Client: What is the target, and where does the binder sit?

Consultant: It is a Sphingomonas protein annotated as containing a short chain dehydrogenase-like domain. The site spans parts of two helices, a strand and nearby loops.

Client: Here is the target sequence: MNVSAAVETVFAGNSDVVVIEASGSCHEALSRIRASAARFALVIVGQEISPVDRAMILASVGPLAVELGPDRRIGALDIGAGARQADILETARFLVGAESTTGQVLAASA

And this is the starting minibinder: SIVYLDIDGKKVRADLDEYVFLVRKQGYTVKQAVGAFLNYLYIKLGLTKKELKRVEKILLKEVKKELAK

Predicted starting complex, target first:
Amino acid sequence: MNVSAAVETVFAGNSDVVVIEASGSCHEALSRIRASAARFALVIVGQEISPVDRAMILASVGPLAVELGPDRRIGALDIGAGARQADILETARFLVGAESTTGQVLAASA
Amino acid sequence: SIVYLDIDGKKVRADLDEYVFLVRKQGYTVKQAVGAFLNYLYIKLGLTKKELKRVEKILLKEVKKELAK
Repeated sequence: MNVSAAVETVFAGNSDVVVIEASGSCHEALSRIRASAARFALVIVGQEISPVDRAMILASVGPLAVELGPDRRIGALDIGAGARQADILETARFLVGAESTTGQVLAASA
Repeated sequence: SIVYLDIDGKKVRADLDEYVFLVRKQGYTVKQAVGAFLNYLYIKLGLTKKELKRVEKILLKEVKKELAK
């Protein structure tokens, strides 16, 4: 089952949210975040990305929140091995819905 | 539960359920949860260090009270 697709489905039809599944380089992820006009960027980091790329992407979330503020928010969902889909979706909904937060990296893990 | 604060004319709205989620579901300490909100306030409202300390003191008390319910 594709967890990123489940998250995208939850926010389908909400033009205020862009879901960005990190696919490799931090530069590519940042470019997609900056290119979007969405008020909230939800960055999904899964198990298939290298440890170095994961670290770089997650470390960028805080500084990006400063860069994008005050108008836009950003959050990252770090999906660990064995994470349950219910926990992943709950965390994604929190990141999007907790409008008094930005720059947060939250985990879903077993 | 929502806390409303007025910090020298700047209106702050804090939804304590967000902090409770961070503490109970993400393993944050109360200080870490309040800190995440202070970072948001810095970015969104441009609060000074002095103003952020005042908000921190209030919210630490309120979040601890909420967790005790």

How should I read the comparisons?

Consultant: All structures and binding changes here come from computed predictions, not measurements. Each mutant is compared with the parent, the best design up to that point.

Client: What does Y28→F do in the binder's loop?

Consultant: It is computed to be neutral, so the parent stays. Phenylalanine keeps the contact with target L106 but lacks the hydroxyl that hydrogen-bonds to target Q104. That bond appears dispensable.

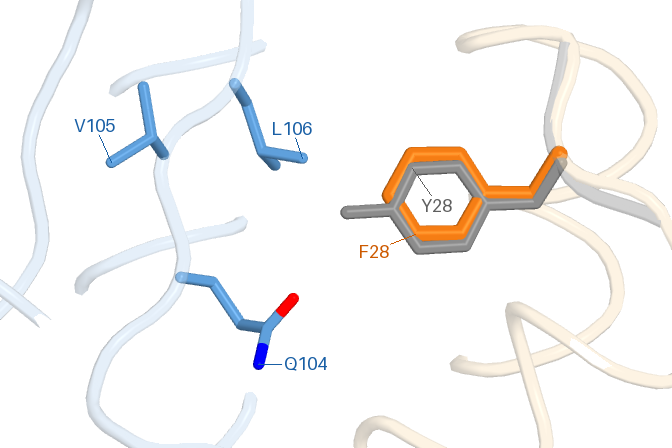
Binder Y28→F beside target Q104, V105 and L106, with the old side chain gray, the new one orange and the target blue. Only one of the repeated predictions is pictured each time, with dashes for its possible hydrogen bonds; some don't hold up in repeat predictions, and the text doesn't count them.

Client: What about L47→M/E51→Q?

Consultant: The pair is expected to help, and it becomes the parent. Neither loop position 47 nor position 51 in the third helix holds a steady target contact, before or after. Binder Y40 also loses touch with target E99. The contacts don't explain the gain, and neither replacement can be credited alone.

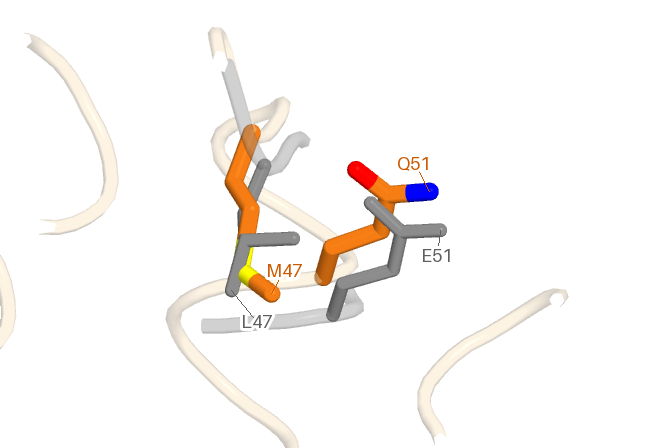
Binder L47→M/E51→Q, with no target residue near enough to draw.

Client: And E18→L, in the first helix?

Consultant: That is expected to reduce affinity sharply, so it is dropped. Leucine still lies against target F94 and A98, but cannot make the glutamate's hydrogen bond to target S100. Binder Y40 regains its contact with target E99 without making up the loss. Position 18 seems to need a polar tip.

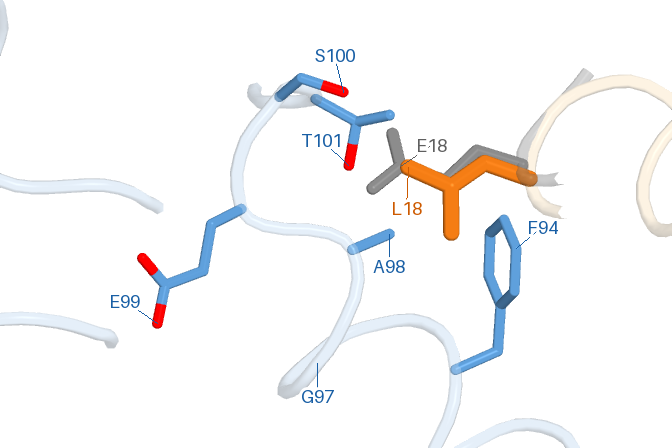
Binder E18→L near target F94, A98 and S100.

Client: How does Q26→R fare?

Consultant: It underperforms badly in silico and is not kept. In the first helix, the glutamine rests on target L106 and hydrogen-bonds to the backbone of target A107. Arginine retains L106, forms salt bridges with target D87 and E90 and hydrogen-bonds to target T91, but gives up A107. That backbone bond may be worth more than the new charge pairs, which must compete with water.

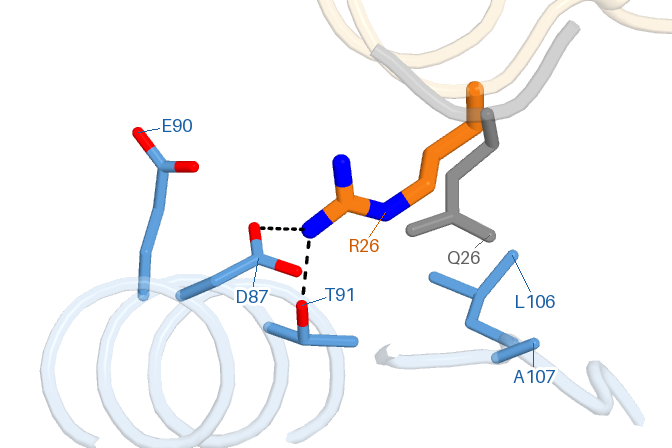
Binder Q26→R among target D87, E90, T91, L106 and A107.

Client: And Q26→L at the same position?

Consultant: It is computed to be strongly unfavorable, and the parent stands. The binder no longer has a reliable placement on the target. Leucine cannot hydrogen-bond to the A107 backbone, which again suggests that this bond matters.

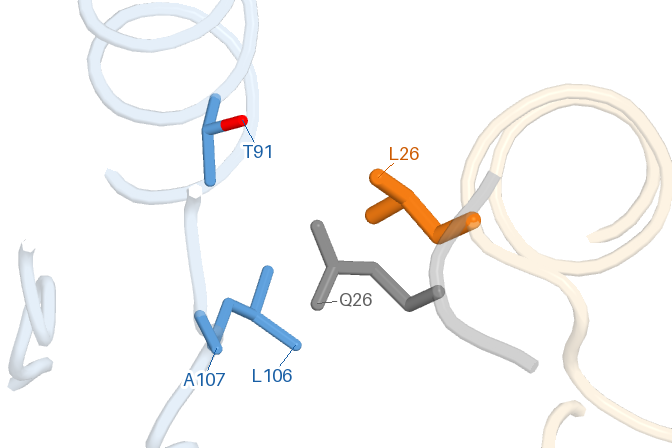
Binder Q26→L near target T91, L106 and A107.

Client: What happens with F21→L/A36→E?

Consultant: The pair is expected to hurt severely and is discarded. In the parent, F21 in the first helix lies against target E90 and F94, and A36 in the second touches target Q104. The mutant's binding position is uncertain. Losing the aromatic ring or putting a longer, charged side chain beside Q104 could each be responsible.

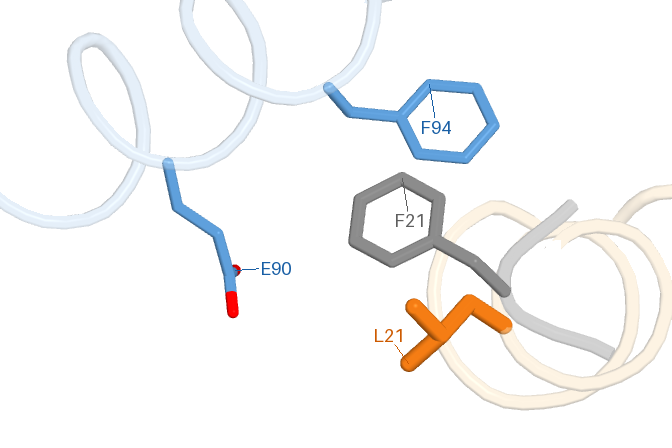
Binder F21→L near target E90 and F94, with the mutant overlaid on the parent's pose.

Client: How about Y28→W?

Consultant: It underperforms in silico, so the tyrosine stays. Tryptophan touches target Q104 and L106 without hydrogen-bonding to Q104. Since phenylalanine loses that bond at no apparent cost, the bulkier ring is the likelier problem.

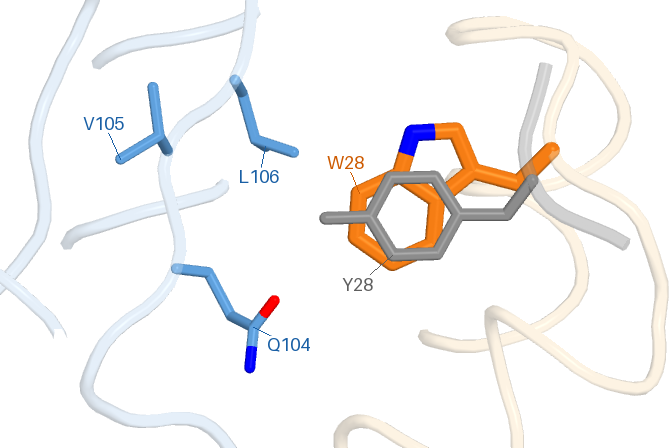
Binder Y28→W beside target Q104, V105 and L106.

Client: What does L22→A do?

Consultant: It is expected to reduce affinity greatly and is not carried forward. From the first helix, the leucine contacts both target F94 and L106. With alanine, the prediction settles on no clear arrangement, probably because a methyl group cannot cover that hydrophobic patch.

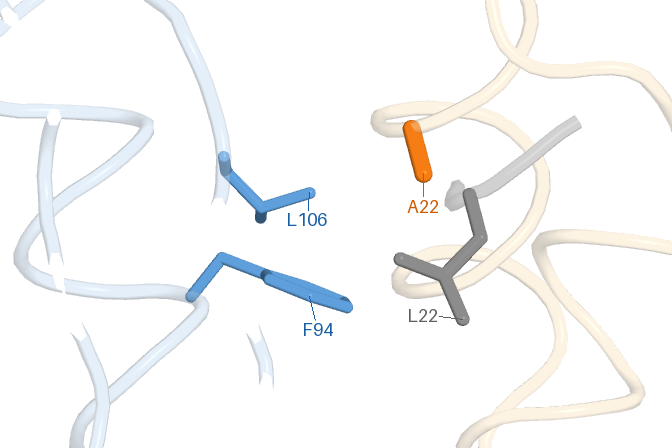
Binder L22→A near target F94 and L106.

Client: And L59→M, in the third helix?

Consultant: It outperforms the parent by a wide margin in silico and replaces it. Neither side chain makes a lasting target contact, but binder E18 and Y19 both gain hydrogen bonds to the backbone of target S100. The replacement may subtly shift how the binder presents its first helix, though that is an inference.

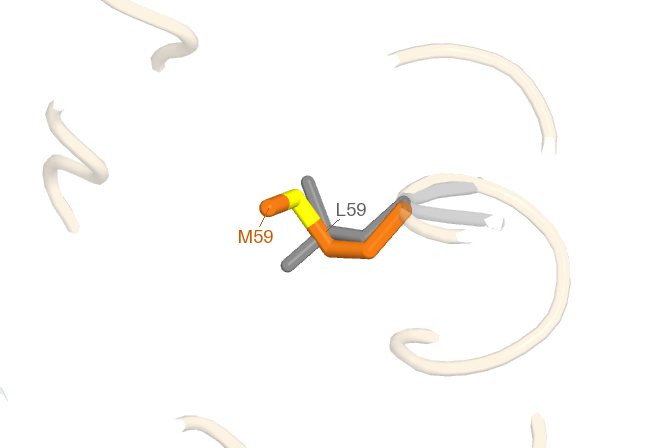
Binder L59→M, with no target residue within drawing range.

Client: What is the prediction for I43→R?

Consultant: It is computed to be highly unfavorable, so I43 remains. This second-helix isoleucine sits against target A65, V66 and G69, a small nonpolar surface. With arginine, no dependable complex emerges. A long, charged side chain presumably finds nothing there to pair with.

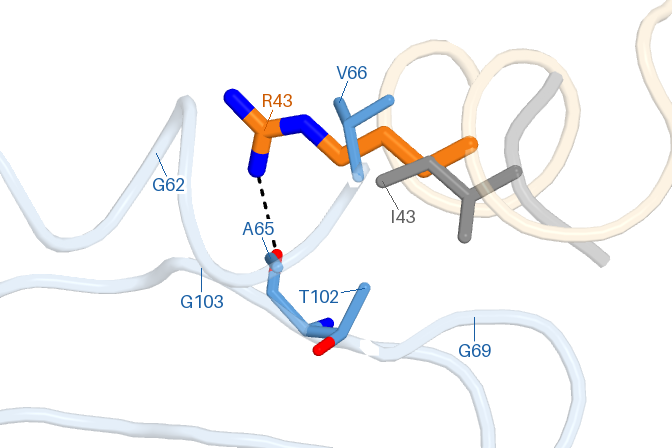
Binder I43→R near target A65, V66, G69 and T102.

Client: And L22→E?

Consultant: That is expected to hurt a great deal, and the parent is unchanged. The binder loses its defined placement. Burying a carboxylate against target F94 and L106 would strip away its water and offer little in return, so this result also points to a need for hydrophobic bulk.

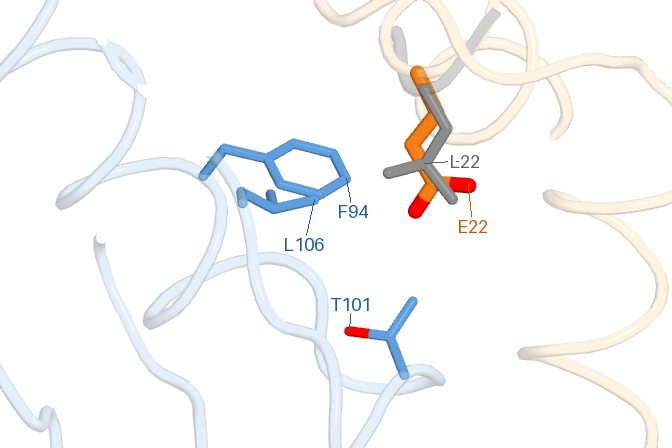
Binder L22→E near target F94, T101 and L106, with the mutant overlaid on the parent's pose.

Client: What about L22→I/I43→M?

Consultant: The pair underperforms heavily in silico and is set aside. The docking becomes uncertain even though both side chains remain hydrophobic. Shape may matter, either for position 22 against target F94 and L106 or for position 43 against target A65 and V66, but this mutant cannot tell us which.

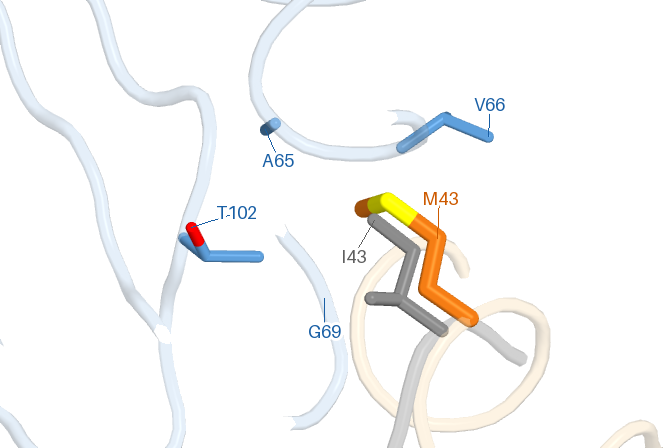
Binder I43→M near target A65, V66, G69 and T102.

Client: How does E18→S/K44→L compare?

Consultant: It is computed to be unfavorable and is not adopted. Serine keeps only target F94, losing A98 and the hydrogen bonds to S100. In the second helix, leucine touches target P70 and T102 but forfeits the lysine's hydrogen bond to the P70 backbone. Binder N39 gains a bond to the T102 backbone, apparently too little to compensate. Either replacement could account for the decline.

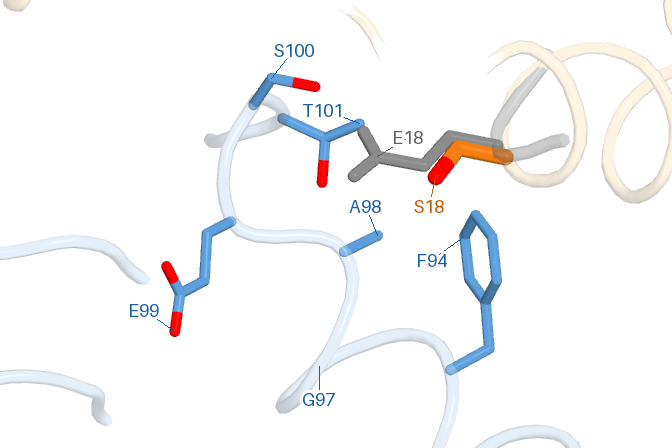
Binder E18→S near target F94, A98 and S100.

Client: And Y19→A, in the first helix?

Consultant: It is expected to enhance affinity, and this mutant becomes the parent. The tyrosine hydrogen-bonds to target S100, including its backbone, whereas alanine has no steady contact. Meanwhile, binder E18 comes to rest against S100 and binder I43 reaches target T102. Removing the large ring may let the neighboring surfaces fit more closely, outweighing the lost bonds.

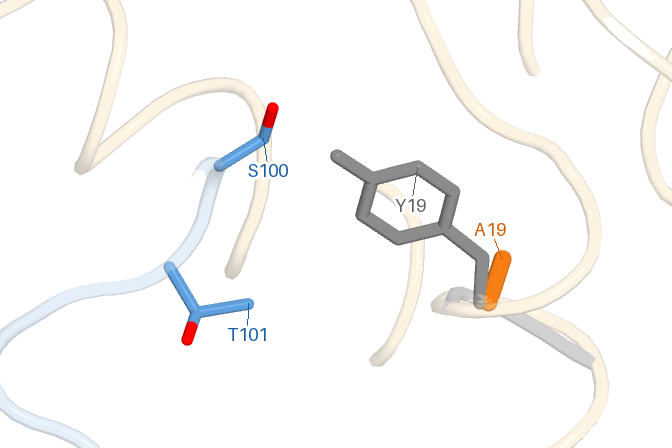
Binder Y19→A near target S100 and T101.

Client: What does Q26→R/F37→N give?

Consultant: It is expected to hurt substantially, so the parent stays. Arginine again engages target D87, E90 and T91, losing A107 and this time L106 too. In the second helix, asparagine trades the phenylalanine's contact with target S100 for a hydrogen bond to its backbone. Binder R13 and Y40 add contacts with target S100 and E99, respectively. Q26→R alone is already very unfavorable in an earlier parent, so the effect of F37→N is unclear.

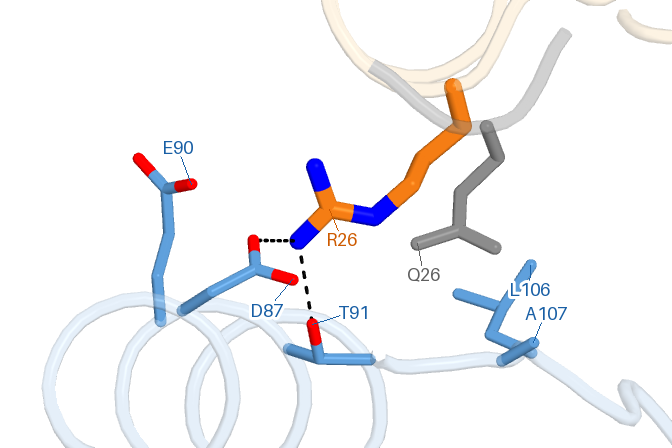
Binder Q26→R among target D87, E90, T91, L106 and A107.

Client: And L22→I/K44→G?

Consultant: The pair is computed to be very unfavorable and is dropped. No trustworthy placement is found. Glycine removes the side chain that holds target P70 and may loosen the helix, while isoleucine branches closer to the backbone than leucine and may fit target F94 and L106 poorly. Both mutants containing L22→I fare badly, which makes it a suspect, but it is never tested alone.

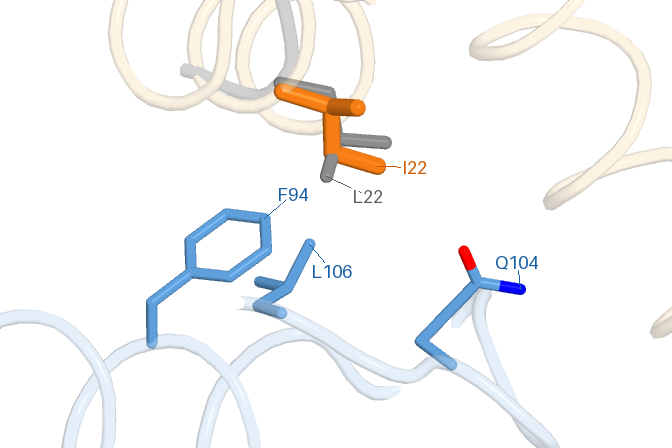
Binder L22→I near target F94, Q104 and L106.

Client: What about E18→Q?

Consultant: It is expected to reduce affinity, so E18 is retained. In this parent, the glutamate touches target F94, A98 and S100 and hydrogen-bonds to the backbone of target E99. Glutamine keeps only F94 and A98. The two are nearly the same size, which suggests that the carboxylate, a stronger hydrogen-bond acceptor, suits this loop better.

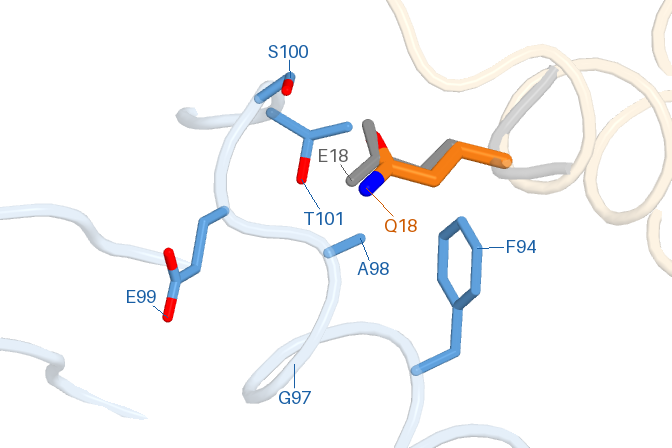
Binder E18→Q near target F94, A98, E99 and S100.

Client: How does E18→W/Q26→L turn out?

Consultant: It underperforms drastically in silico and is discarded. The binder's position is unresolved, and the side chains that hydrogen-bond to the backbones of target E99 and A107 are both gone. Q26→L alone has the same effect in an earlier parent, so this says little about tryptophan.

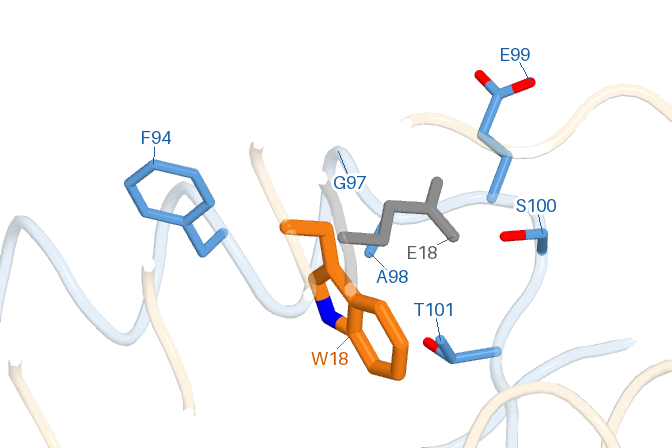
Binder E18→W near target F94, A98, E99 and S100.

Client: And R13→H/Y40→N?

Consultant: The pair is expected to hurt and is not kept. Position 13, in the second strand, only grazes target S100 either way. In the second helix, asparagine keeps the tyrosine's contacts with target S100 and T101, adds T102 and hydrogen-bonds to the backbones of E99 and S100. Binder D15, E18 and F37 also gain contacts with that loop. However, binder I43 loses target T102, and binder K44 lets go of target P70. Gains at the loop may come at the expense of that neighboring patch, though the two replacements cannot be separated.

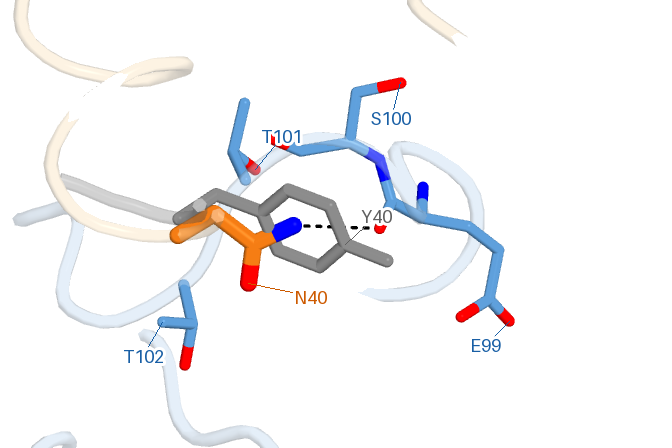
Binder Y40→N beside target E99, S100, T101 and T102.

Client: Which design comes out best overall?

Consultant: The one carrying Y19→A/L47→M/E51→Q/L59→M. It far outperforms the starting design in silico, with a confidently predicted interface, although none of its replaced residues steadily touches the target.

Its sequence is: SIVYLDIDGKKVRADLDEAVFLVRKQGYTVKQAVGAFLNYLYIKLGMTKKQLKRVEKIMLKEVKKELAK

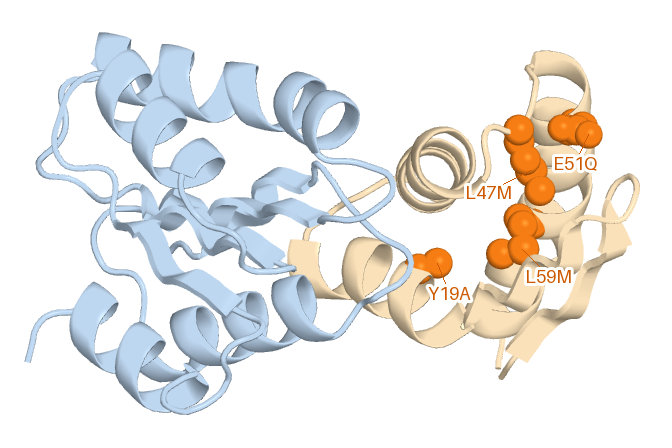
The final complex, with the target pale blue, the binder pale orange and the side chains that differ from the start as orange spheres.

Client: So what does this target want from a binder?

Consultant: The predictions favor hydrophobic contacts flanked by well-placed hydrogen bonds to the target's backbone. Binder L22 covers target F94 and L106, with F21 alongside and a tyrosine or phenylalanine at 28. Position 18 favors glutamate for the target's E99–S100 loop, and position 26 favors glutamine for the A107 backbone. On the second helix, nonpolar I43 suits target A65 and V66.

The best design also keeps binder K25 paired with target E90, F37 and Y40 against the S100 loop, and K44 on target P70, though none of these is tested alone. Alanine is favored over tyrosine at 19, and methionine over leucine at 59, away from the interface.

The predictions argue against shrinking or charging position 22, arginine at 43, tryptophan at 28, and giving up the glutamate at 18 or the glutamine at 26. Extra salt bridges or hydrogen bonds do not by themselves improve predicted binding, particularly when they displace those anchoring contacts.